User: Which surface of the YopX protein domain-containing protein from Kurthia does this nanobody cover?

Target: MGNYRTGDKVVIRKDLIIDKWYDGLVWCKWKEHLKHLDYAVIVDVYGDGIYMIENGWVISELMIHQDK

Starting nanobody: EVQLVESGGGLVQPGGSLRLSCAASGVTSSDSSMGWFRQAPGKGREFVATHGLRGGGSRTNYADSVKGRFTISRDNAGNSVYLQMNSLRAEDTAVYYCLFESYDDDVPPGQARYWGQGTQVTVSS

Modelled complex:
């Protein structure tokens, strides 16, 4: 179940915690720079809230800012 | 540099089982996500399952379409991942790709993620 499609601009949540699990994915230190982007672009939709963003990173919908 | 080799694909009848394997080489740390994605002809690549390993803890996640039928597991060294596929259906027919994403804090982002070459699974009566 996913709310986004290819081409959508999304904002990465600022409150993601290093080493915490989101849909079985870890928010790790090297992803921290994503918090400082104005937006990330969805380039692949894998279903079940799993996406690839531009520059090839796999993320969970739980990592995306909702109405904030 | 990480290299991934998938194996275990093949032709199976509906209701049958297959076990996929993916072996990673060139890894320096077991802290990583390893998972399976699949692509049917004419369709986009879709998520199947992931197994994350970080600091001795682990988590799995499954696509809704495979929950209860597929089980992801990982060897003790953390360098190989397996997908046990039971109760296979025609719609499971696809090339299955292994994905590796390092959680190692010292690995540059451009060197953190790798795809395997794929292994074909065909479910046909």
């Amino acid at each position: 179940m996913g709310n986004y499609r290819t081409g959508d601009k999304v904002v990465i949540r600022k409150d993601l915690i290093i080493d915490k699990w989101y849909d079985g994915l870890v928010w790790c230190k090297w992803k921290e720079h994503l918090k400082h982007l104005d937006y990330a672009v969805i380039v692949d939709v894998y279903g079940d809230g799993i996406y690839m963003i531009e520059n090839g990173w796999v993320i969970s919908e739980l990592m995306i800012h909702q109405d904030k | 540099e990480v290299q991934l080799v998938e194996s275990g694909g093949g032709l199976v009848q509906p209701g049958g089982s297959l076990r996929l394997s993916c072996a990673a080489s060139g890894v320096t740390s077991s802290d990583s996500s390893m998972g399976w994605f699949r692509q049917a002809p004419g369709k986009g690549r879709e998520f199947v399952a992931t197994h994350g390993l970080r600091g001795g803890g682990s988590r799995t996640n499954y696509a809704d379409s495979v929950k209860g039928r597929f089980t992801i597991s990982r060897d003790n060294a953390g360098n190989s991942v397996y997908l046990q596929m039971n109760s296979l259906r025609a719609e499971d027919t696809a090339v299955y790709y292994c994905l590796f994403e390092s959680y190692d804090d010292d690995v540059p982002p451009g060197q953190a993620r790798y795809w395997g070459q794929g292994t074909q699974v065909t479910v046909s009566s």

Expert: It covers several strands, their loops and a short helix. The nanobody's CDR2 lies by target Asp19 and Trp21, its CDR3 reaches Val26, Lys29, Trp30, Lys31 and Trp57, and its framework rests against Tyr46. Numbering runs sequentially along each chain, with no antibody scheme. All structures and binding effects here are computed predictions, not experimental measurements.

User: With that nanobody as the reference, what do G52L and S102Q do?

Expert: The design is predicted to bind worse. Binder Gly52 in CDR2 grazes target Trp21 and Gly24, while Ser102 in CDR3 hydrogen-bonds through its backbone to target Trp30. The variant has no reliable placement. Leucine may need room that glycine leaves free, but either substitution could be responsible.

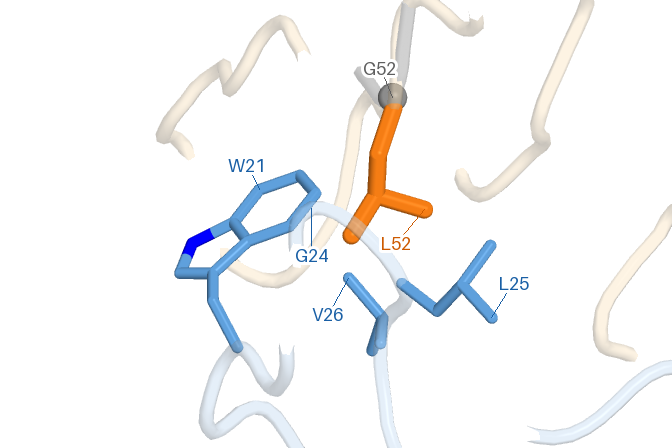
G52L, laid onto the reference pose near target Trp21, Gly24, Leu25 and Val26, with the old side chain gray, the new one orange and target residues blue. Throughout, dashed lines are the polar contacts of just the one model drawn; the text follows the consensus of the predictions, so the two can differ.

User: What about G55K, G57L, S102N and G110D?

Expert: Predicted binding is about unchanged, so the reference stays. In CDR2, Lys55 adds a salt bridge to target Asp19, and Leu57 only brushes Trp21, as glycine does. In CDR3, Asn102 keeps the backbone bond to target Trp30, and position 110 still has no steady partner. The added charge pair brings no evident net gain.

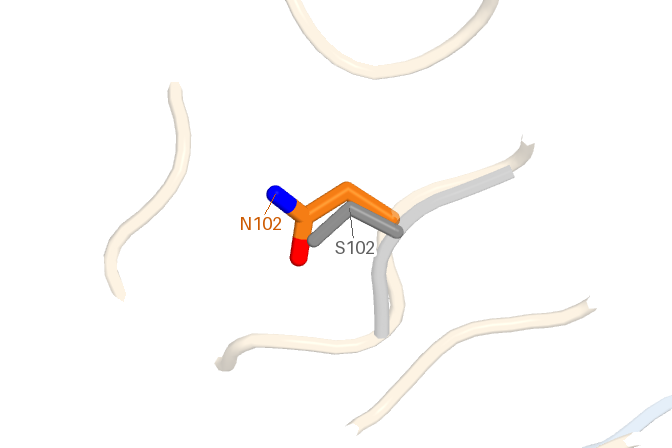
S102N, with no target residue close enough to be drawn.

User: And G57W, R59W, P109L and A112V?

Expert: Computed binding goes down. In the reference, CDR2's Gly57 skims target Trp21 and Arg59 leans on it, while CDR3's Pro109 and Ala112 sit against target Trp30, the proline also touching Trp57. The variant's pose is uncertain. Added bulk around these rings may crowd the interface.

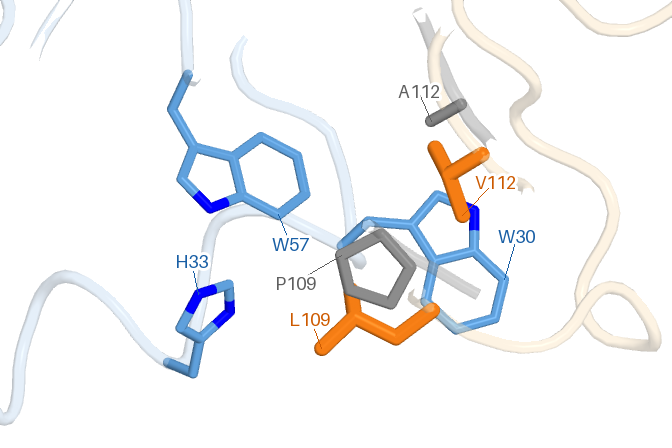
P109L and A112V, with target Trp30, His33 and Trp57.

User: How do G52R and S102G fare?

Expert: This pair is computed to be unfavorable, with no dependable pose. A long, charged arginine may not fit where binder Gly52 approaches target Trp21 and Gly24. Glycine at 102 could also loosen the backbone that bonds to target Trp30.

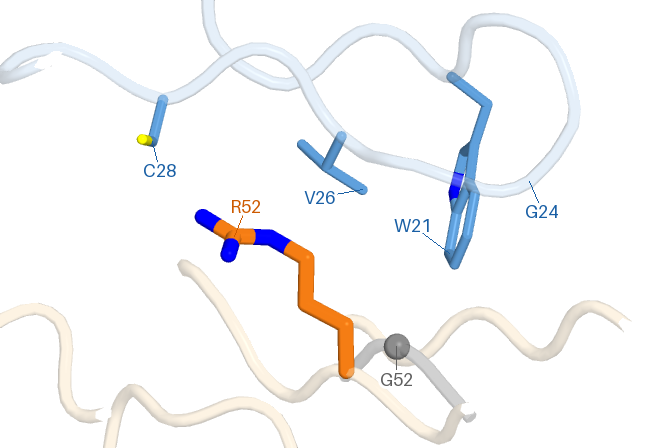
G52R, with target Trp21, Gly24, Val26 and Cys28.

User: What happens with Y103N and R113N in CDR3?

Expert: Predicted binding is greatly improved, and this design becomes the reference. Binder Tyr103 touches target Val26 and Cys28 and hydrogen-bonds to the Val26 backbone; Asn103 keeps only the contact with Val26. Asn113 retains arginine's hydrogen bond to the target Gly56 backbone, and framework Trp115 gains contact with target Tyr46. Smaller polar side chains may let the loop settle more closely, though neither substitution is tested alone.

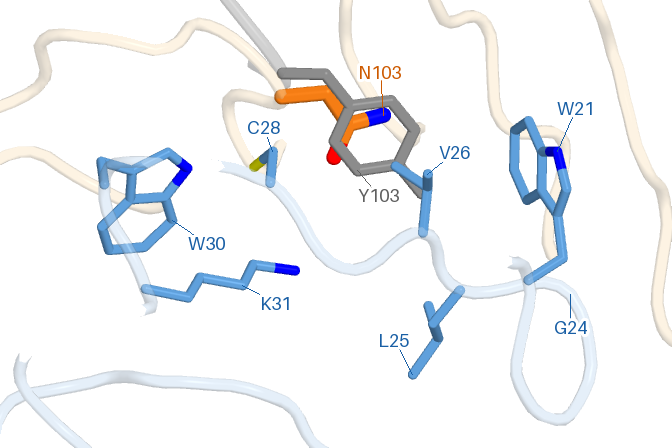
Y103N, with target Trp21, Gly24, Leu25, Val26, Cys28, Trp30 and Lys31.

User: From there, what do E101P and N103L give?

Expert: Computed binding goes down sharply, and the pose becomes unreliable. In the reference's CDR3, Glu101 forms a salt bridge with target Lys31 and a hydrogen bond to the Val58 backbone. Proline offers neither and restricts the loop, while leucine removes Asn103's polar group beside target Val26. Either could matter.

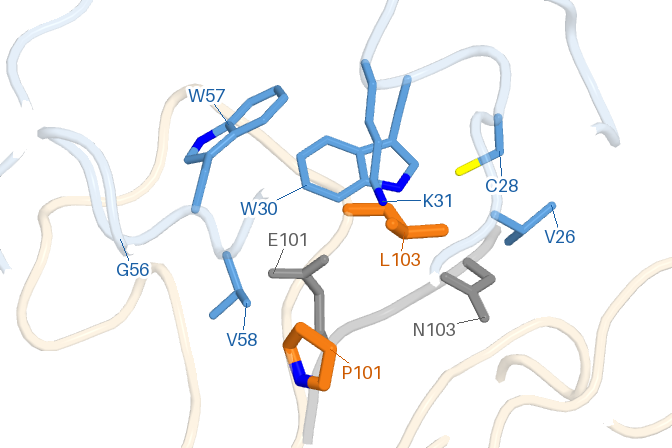
E101P and N103L, laid onto the reference pose, with target Val26, Cys28, Trp30, Lys31, Gly56, Trp57 and Val58.

User: What about R54L and D105F?

Expert: The design is predicted to bind far worse and has no trustworthy placement. CDR2's Arg54 pairs with target Asp19 and lies against Trp21 and Val26. CDR3's Asp105 touches target Lys29 and shares a backbone hydrogen bond with Trp30. Both charges disappear, and phenylalanine may suit the lysine's surroundings poorly, but the effects cannot be separated.

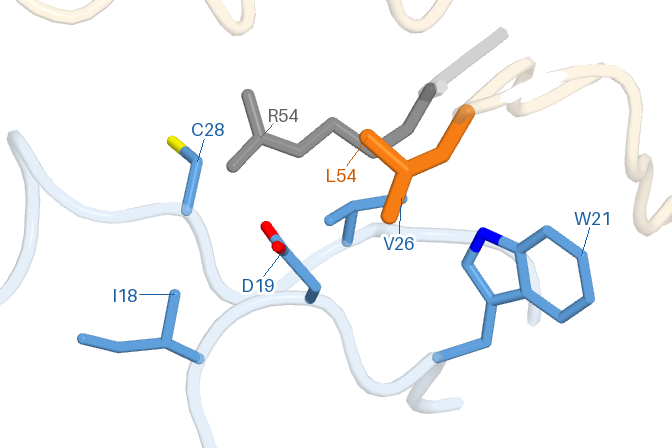
R54L, with target Ile18, Asp19, Trp21, Val26 and Cys28.

User: And E101T, D104S, D105S and A112G, all in CDR3?

Expert: Together they are computed to be strongly unfavorable, leaving the pose unresolved. In the reference, binder Glu101 pairs with target Lys31, Asp104 and Asp105 make backbone bonds to Trp30, and Ala112 touches its ring. Removing three acids near target Lys29 and Lys31 plausibly weakens charge attraction, and glycine may slacken the loop.

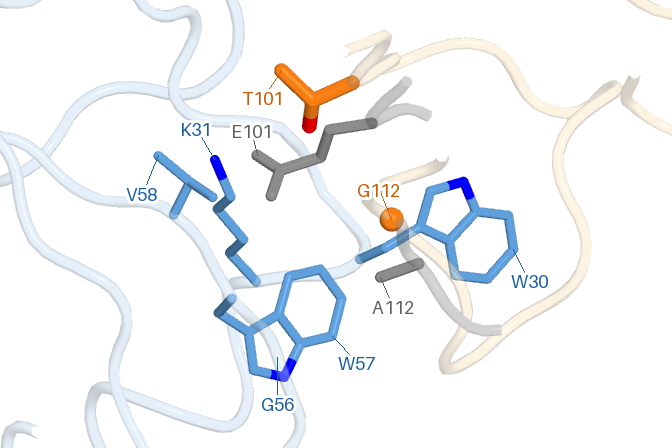
E101T and A112G, with target Trp30, Lys31, Gly56, Trp57 and Val58.

User: How does L53E with N103F compare?

Expert: Predicted binding is much reduced, and no convincing pose emerges. CDR2's Leu53 hardly reaches target Trp21, so its contacts explain little. Phenylalanine puts a large ring back at binder 103, beside target Val26, where it may crowd the loop.

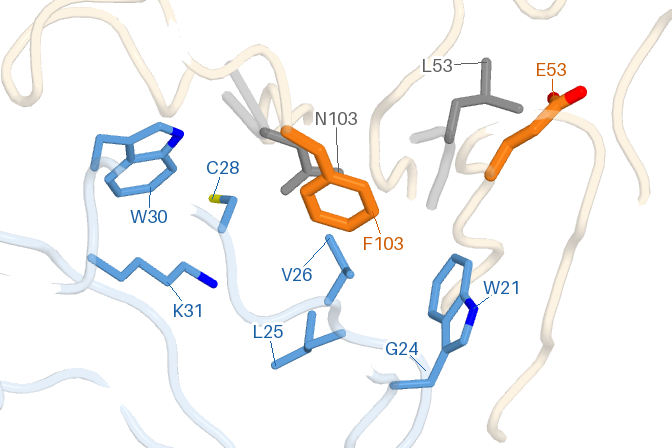
N103F and L53E, with target Trp21, Gly24, Leu25, Val26, Cys28, Trp30 and Lys31.

User: What do R59T and N103M do?

Expert: Computed binding falls steeply. Yet binder Thr59 still meets target Trp21, and Met103 still meets Val26. Elsewhere, binder Ser33 gains contact with target Leu25, and Arg54 loses contact with Val26. These modest shifts do not explain so large a drop.

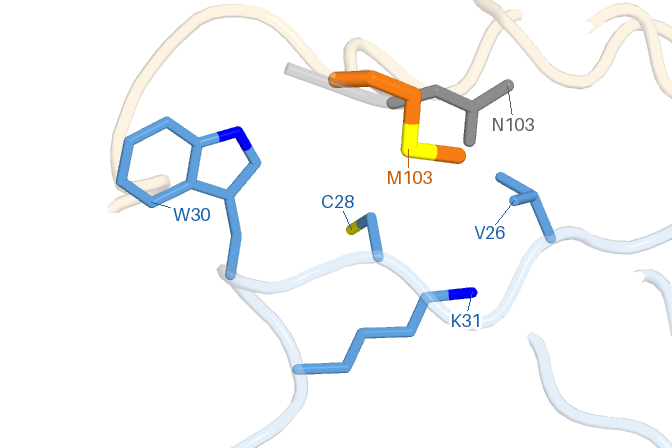
N103M, with target Val26, Cys28, Trp30 and Lys31.

User: What about G52V, R59Y, E101F and D105W?

Expert: This design is predicted to bind much worse, with no settled pose. It places a branched residue and a ring in CDR2 beside target Trp21, and swaps the CDR3 acids facing target Lys31 and Lys29 for aromatics. Crowding and lost charge attraction are both plausible.

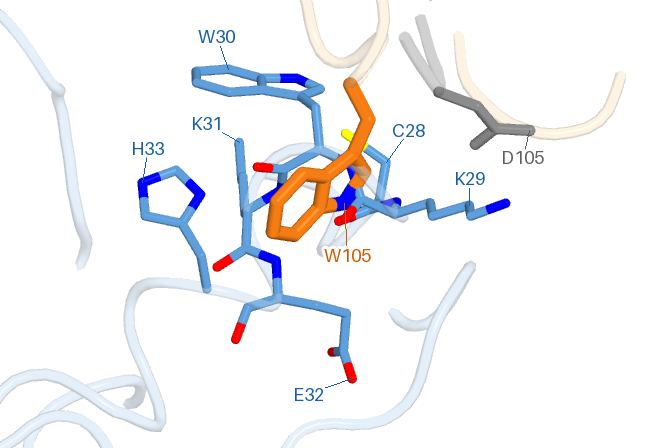
D105W, laid onto the reference pose, with target Cys28, Lys29, Trp30, Lys31, Glu32 and His33.

User: And G52L with E101L?

Expert: Predicted binding is heavily reduced, and the placement is again uncertain. Leucine at binder 101 cannot make the salt bridge to target Lys31. Binder Gly52, near target Trp21, has now been replaced by leucine, arginine or valine, always with an unreliable pose. That suggests a tight space, although other substitutions accompany each one.

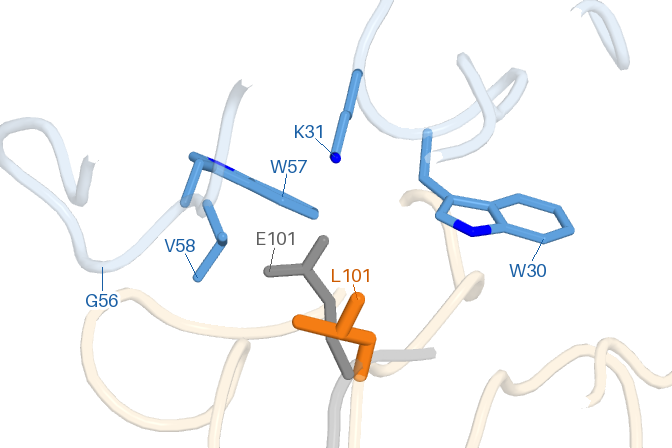
E101L, with target Trp30, Lys31, Gly56, Trp57 and Val58.

User: How do N103Q and D104Y fare?

Expert: They are computed to be highly unfavorable. Binder Gln103 leaves target Val26 for Cys28 and makes a backbone bond to Trp30, while Tyr104 loses the one Asp104 makes there. Binder Glu101 also loses its hydrogen bond to target Val58. The pattern suggests that CDR3 shifts out of its preferred fit.

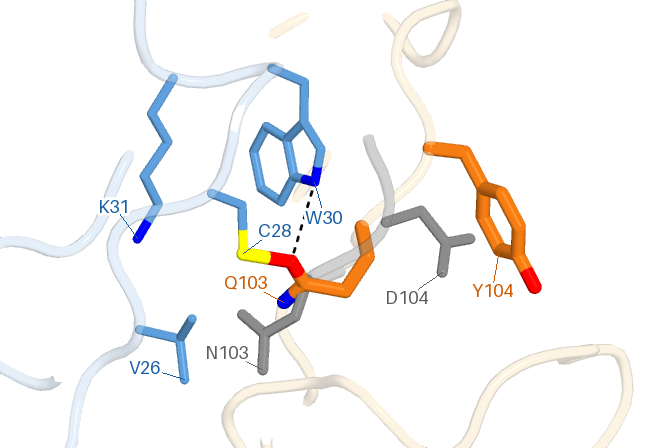
N103Q and D104Y, with target Val26, Cys28, Trp30 and Lys31.

User: What happens with R54V and S58Y in CDR2?

Expert: Computed binding goes up, making this the new reference. Binder Val54 gives up arginine's salt bridge to target Asp19 but nestles against Asp19, Trp21 and Val26. Tyr58, like serine, only brushes Trp21. Binder Ser33 gains contact with target Leu25, and Asp105's contact with Lys29 becomes a salt bridge. The bridge to Asp19 is therefore dispensable here, and a compact nonpolar residue may suit the patch. The earlier leucine at 54 comes with D105F, so it is no clean comparison.

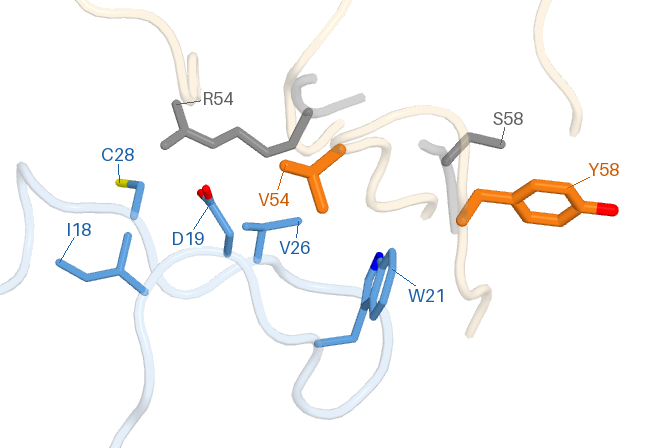
R54V and S58Y, with target Ile18, Asp19, Trp21, Val26 and Cys28.

User: What about S33D, Y58F, E101M and A112E?

Expert: The design is predicted to bind better and takes over as the reference. In CDR1, Asp33 keeps serine's contact with target Leu25 and hydrogen bond to the Val26 backbone, and now also rests against Val26. Binder Phe58 remains peripheral. Met101 trades the Lys31 salt bridge and Trp57 contact for nonpolar contact with target Val58, while Glu112 touches both target Trp30 and Trp57, where alanine reaches only Trp57.

The backbone bond to target Trp30 passes from binder Asp104 to Ser102, and binder Thr50 loses contact with Gly24. Binder Asp105 still touches Lys29 but loses the salt bridge and nears the like-charged target Asp19. Broader packing may outweigh these losses, though no single substitution can take the credit.

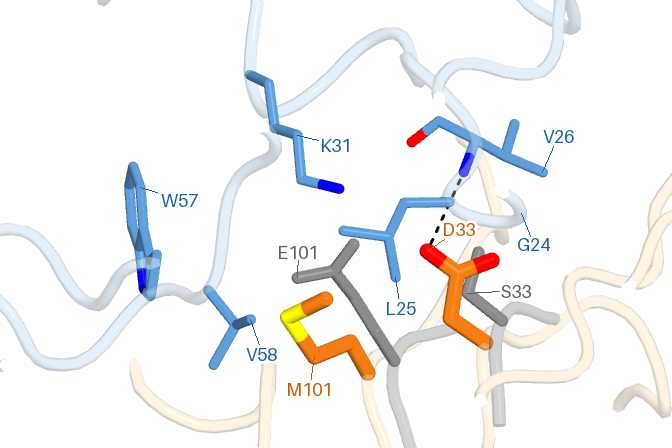
S33D and E101M, with target Gly24, Leu25, Val26, Lys31, Trp57 and Val58.

User: And T50I, F58T, L99M and E112Y?

Expert: Predicted binding is greatly reduced. In CDR2, Ile50 touches target Gly24 and Leu25 but lacks the hydroxyl for threonine's bond to the Asp23 backbone, and Thr58 stays marginal. In CDR3, Met99 loses leucine's contact with target Val58, and Tyr112 keeps Trp57 but loses Trp30. Binder Asp33 also slips off Val26. These losses seem to outweigh Asp104's restored bond to Trp30 and Asp105's move away from Asp19.

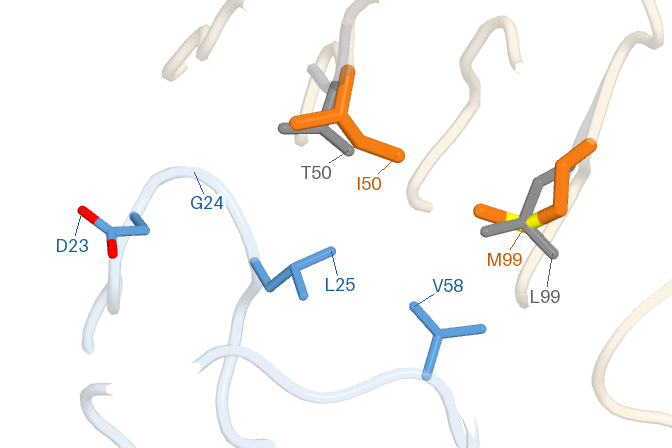
T50I and L99M, with target Asp23, Gly24, Leu25 and Val58.

User: What do D33F and N103M give?

Expert: The pair is computed to be very unfavorable and yields no reliable pose. Binder Asp33 and Asn103 both meet target Val26, with Asp33 bonding to its backbone. Larger nonpolar residues may crowd that spot, and phenylalanine cannot supply a side-chain hydrogen bond.

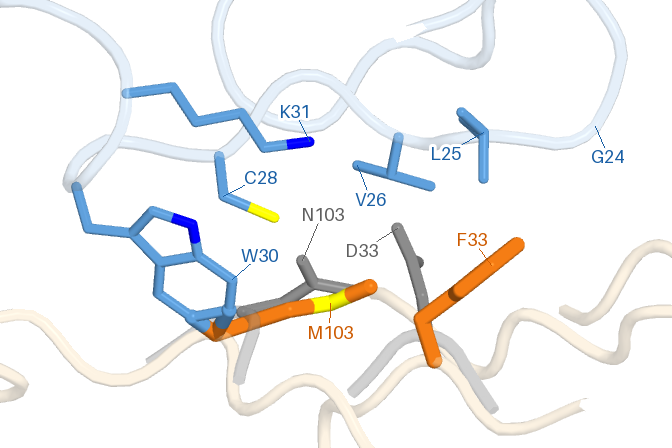
D33F and N103M, with target Gly24, Leu25, Val26, Cys28, Trp30 and Lys31.

User: How about M101E and N113R?

Expert: Computed binding goes down by a wide margin. Binder Glu101 regains the salt bridge to target Lys31 and the bond to the Val58 backbone, in place of methionine's nonpolar contact. Arg113 bonds to the target Asn55 and Gly56 backbones and touches Trp57. Binder Thr50, however, loses its bond to target Asp23. The longer arginine may displace the nanobody, but the contacts alone do not account for the size of the drop.

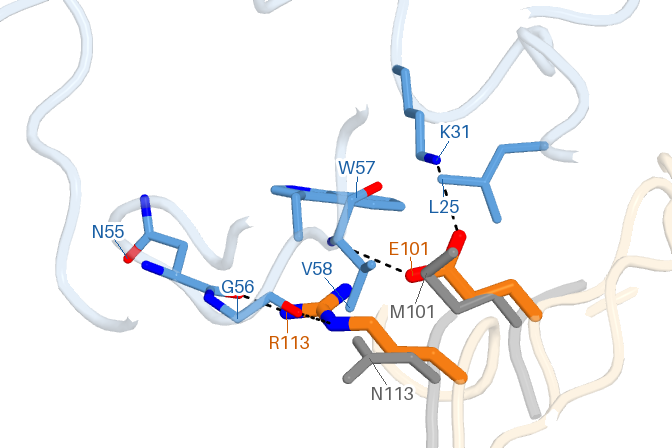
N113R and M101E, with target Leu25, Lys31, Asn55, Gly56, Trp57 and Val58.

User: Which design is best overall, and what does this target want from a binder?

Expert: The best carries S33D, R54V, S58F, E101M, Y103N, A112E and R113N. It is predicted to bind far better than the starting nanobody, with a confidently modelled interface.

Final nanobody: EVQLVESGGGLVQPGGSLRLSCAASGVTSSDSDMGWFRQAPGKGREFVATHGLVGGGFRTNYADSVKGRFTISRDNAGNSVYLQMNSLRAEDTAVYYCLFMSNDDDVPPGQENYWGQGTQVTVSS

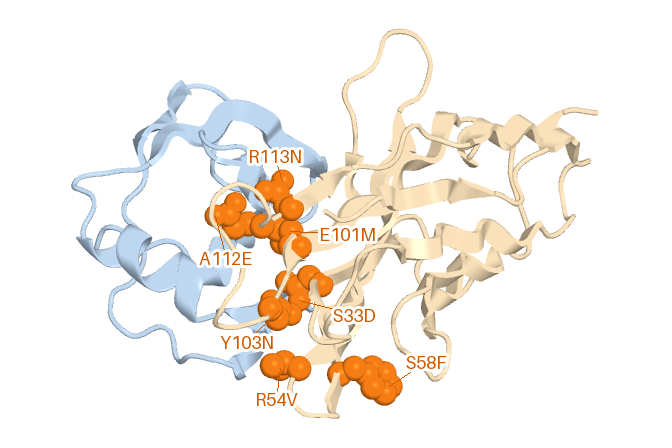
The whole final complex, with the target pale blue, the binder pale orange and side chains that differ from the start as orange spheres.

The predictions favor close packing combined with hydrogen bonds to the target's backbone. The unchanged framework residues Phe37, Arg45, Phe47 and Trp115 surround target Tyr46. Small polar side chains suit binder positions 33, 50 and 113, which bond to the backbones of target Val26, Asp23 and Gly56, and asparagine suits 103, beside Val26.

Nonpolar side chains are favored at binder 54, where valine meets target Trp21 and Val26, and at 99 and 101, where leucine and methionine meet Val58. Binder Glu112 spans target Trp30 and Trp57, while Ser102 and Asp105 hold CDR3 by Trp30 and Lys29. Glycine appears best at binder 52, whose backbone bonds to target Trp21 and Gly24.

Because the substitutions always come in groups, these preferences are inferences. The predictions argue against a bulky side chain at binder 52, larger residues at 103, aromatics at 105, and stripping several acids from CDR3 at once. They also give no reason to pursue salt bridges for their own sake: designs that add one to target Asp19 or Lys31 show no computed gain, while two improved designs each give one up.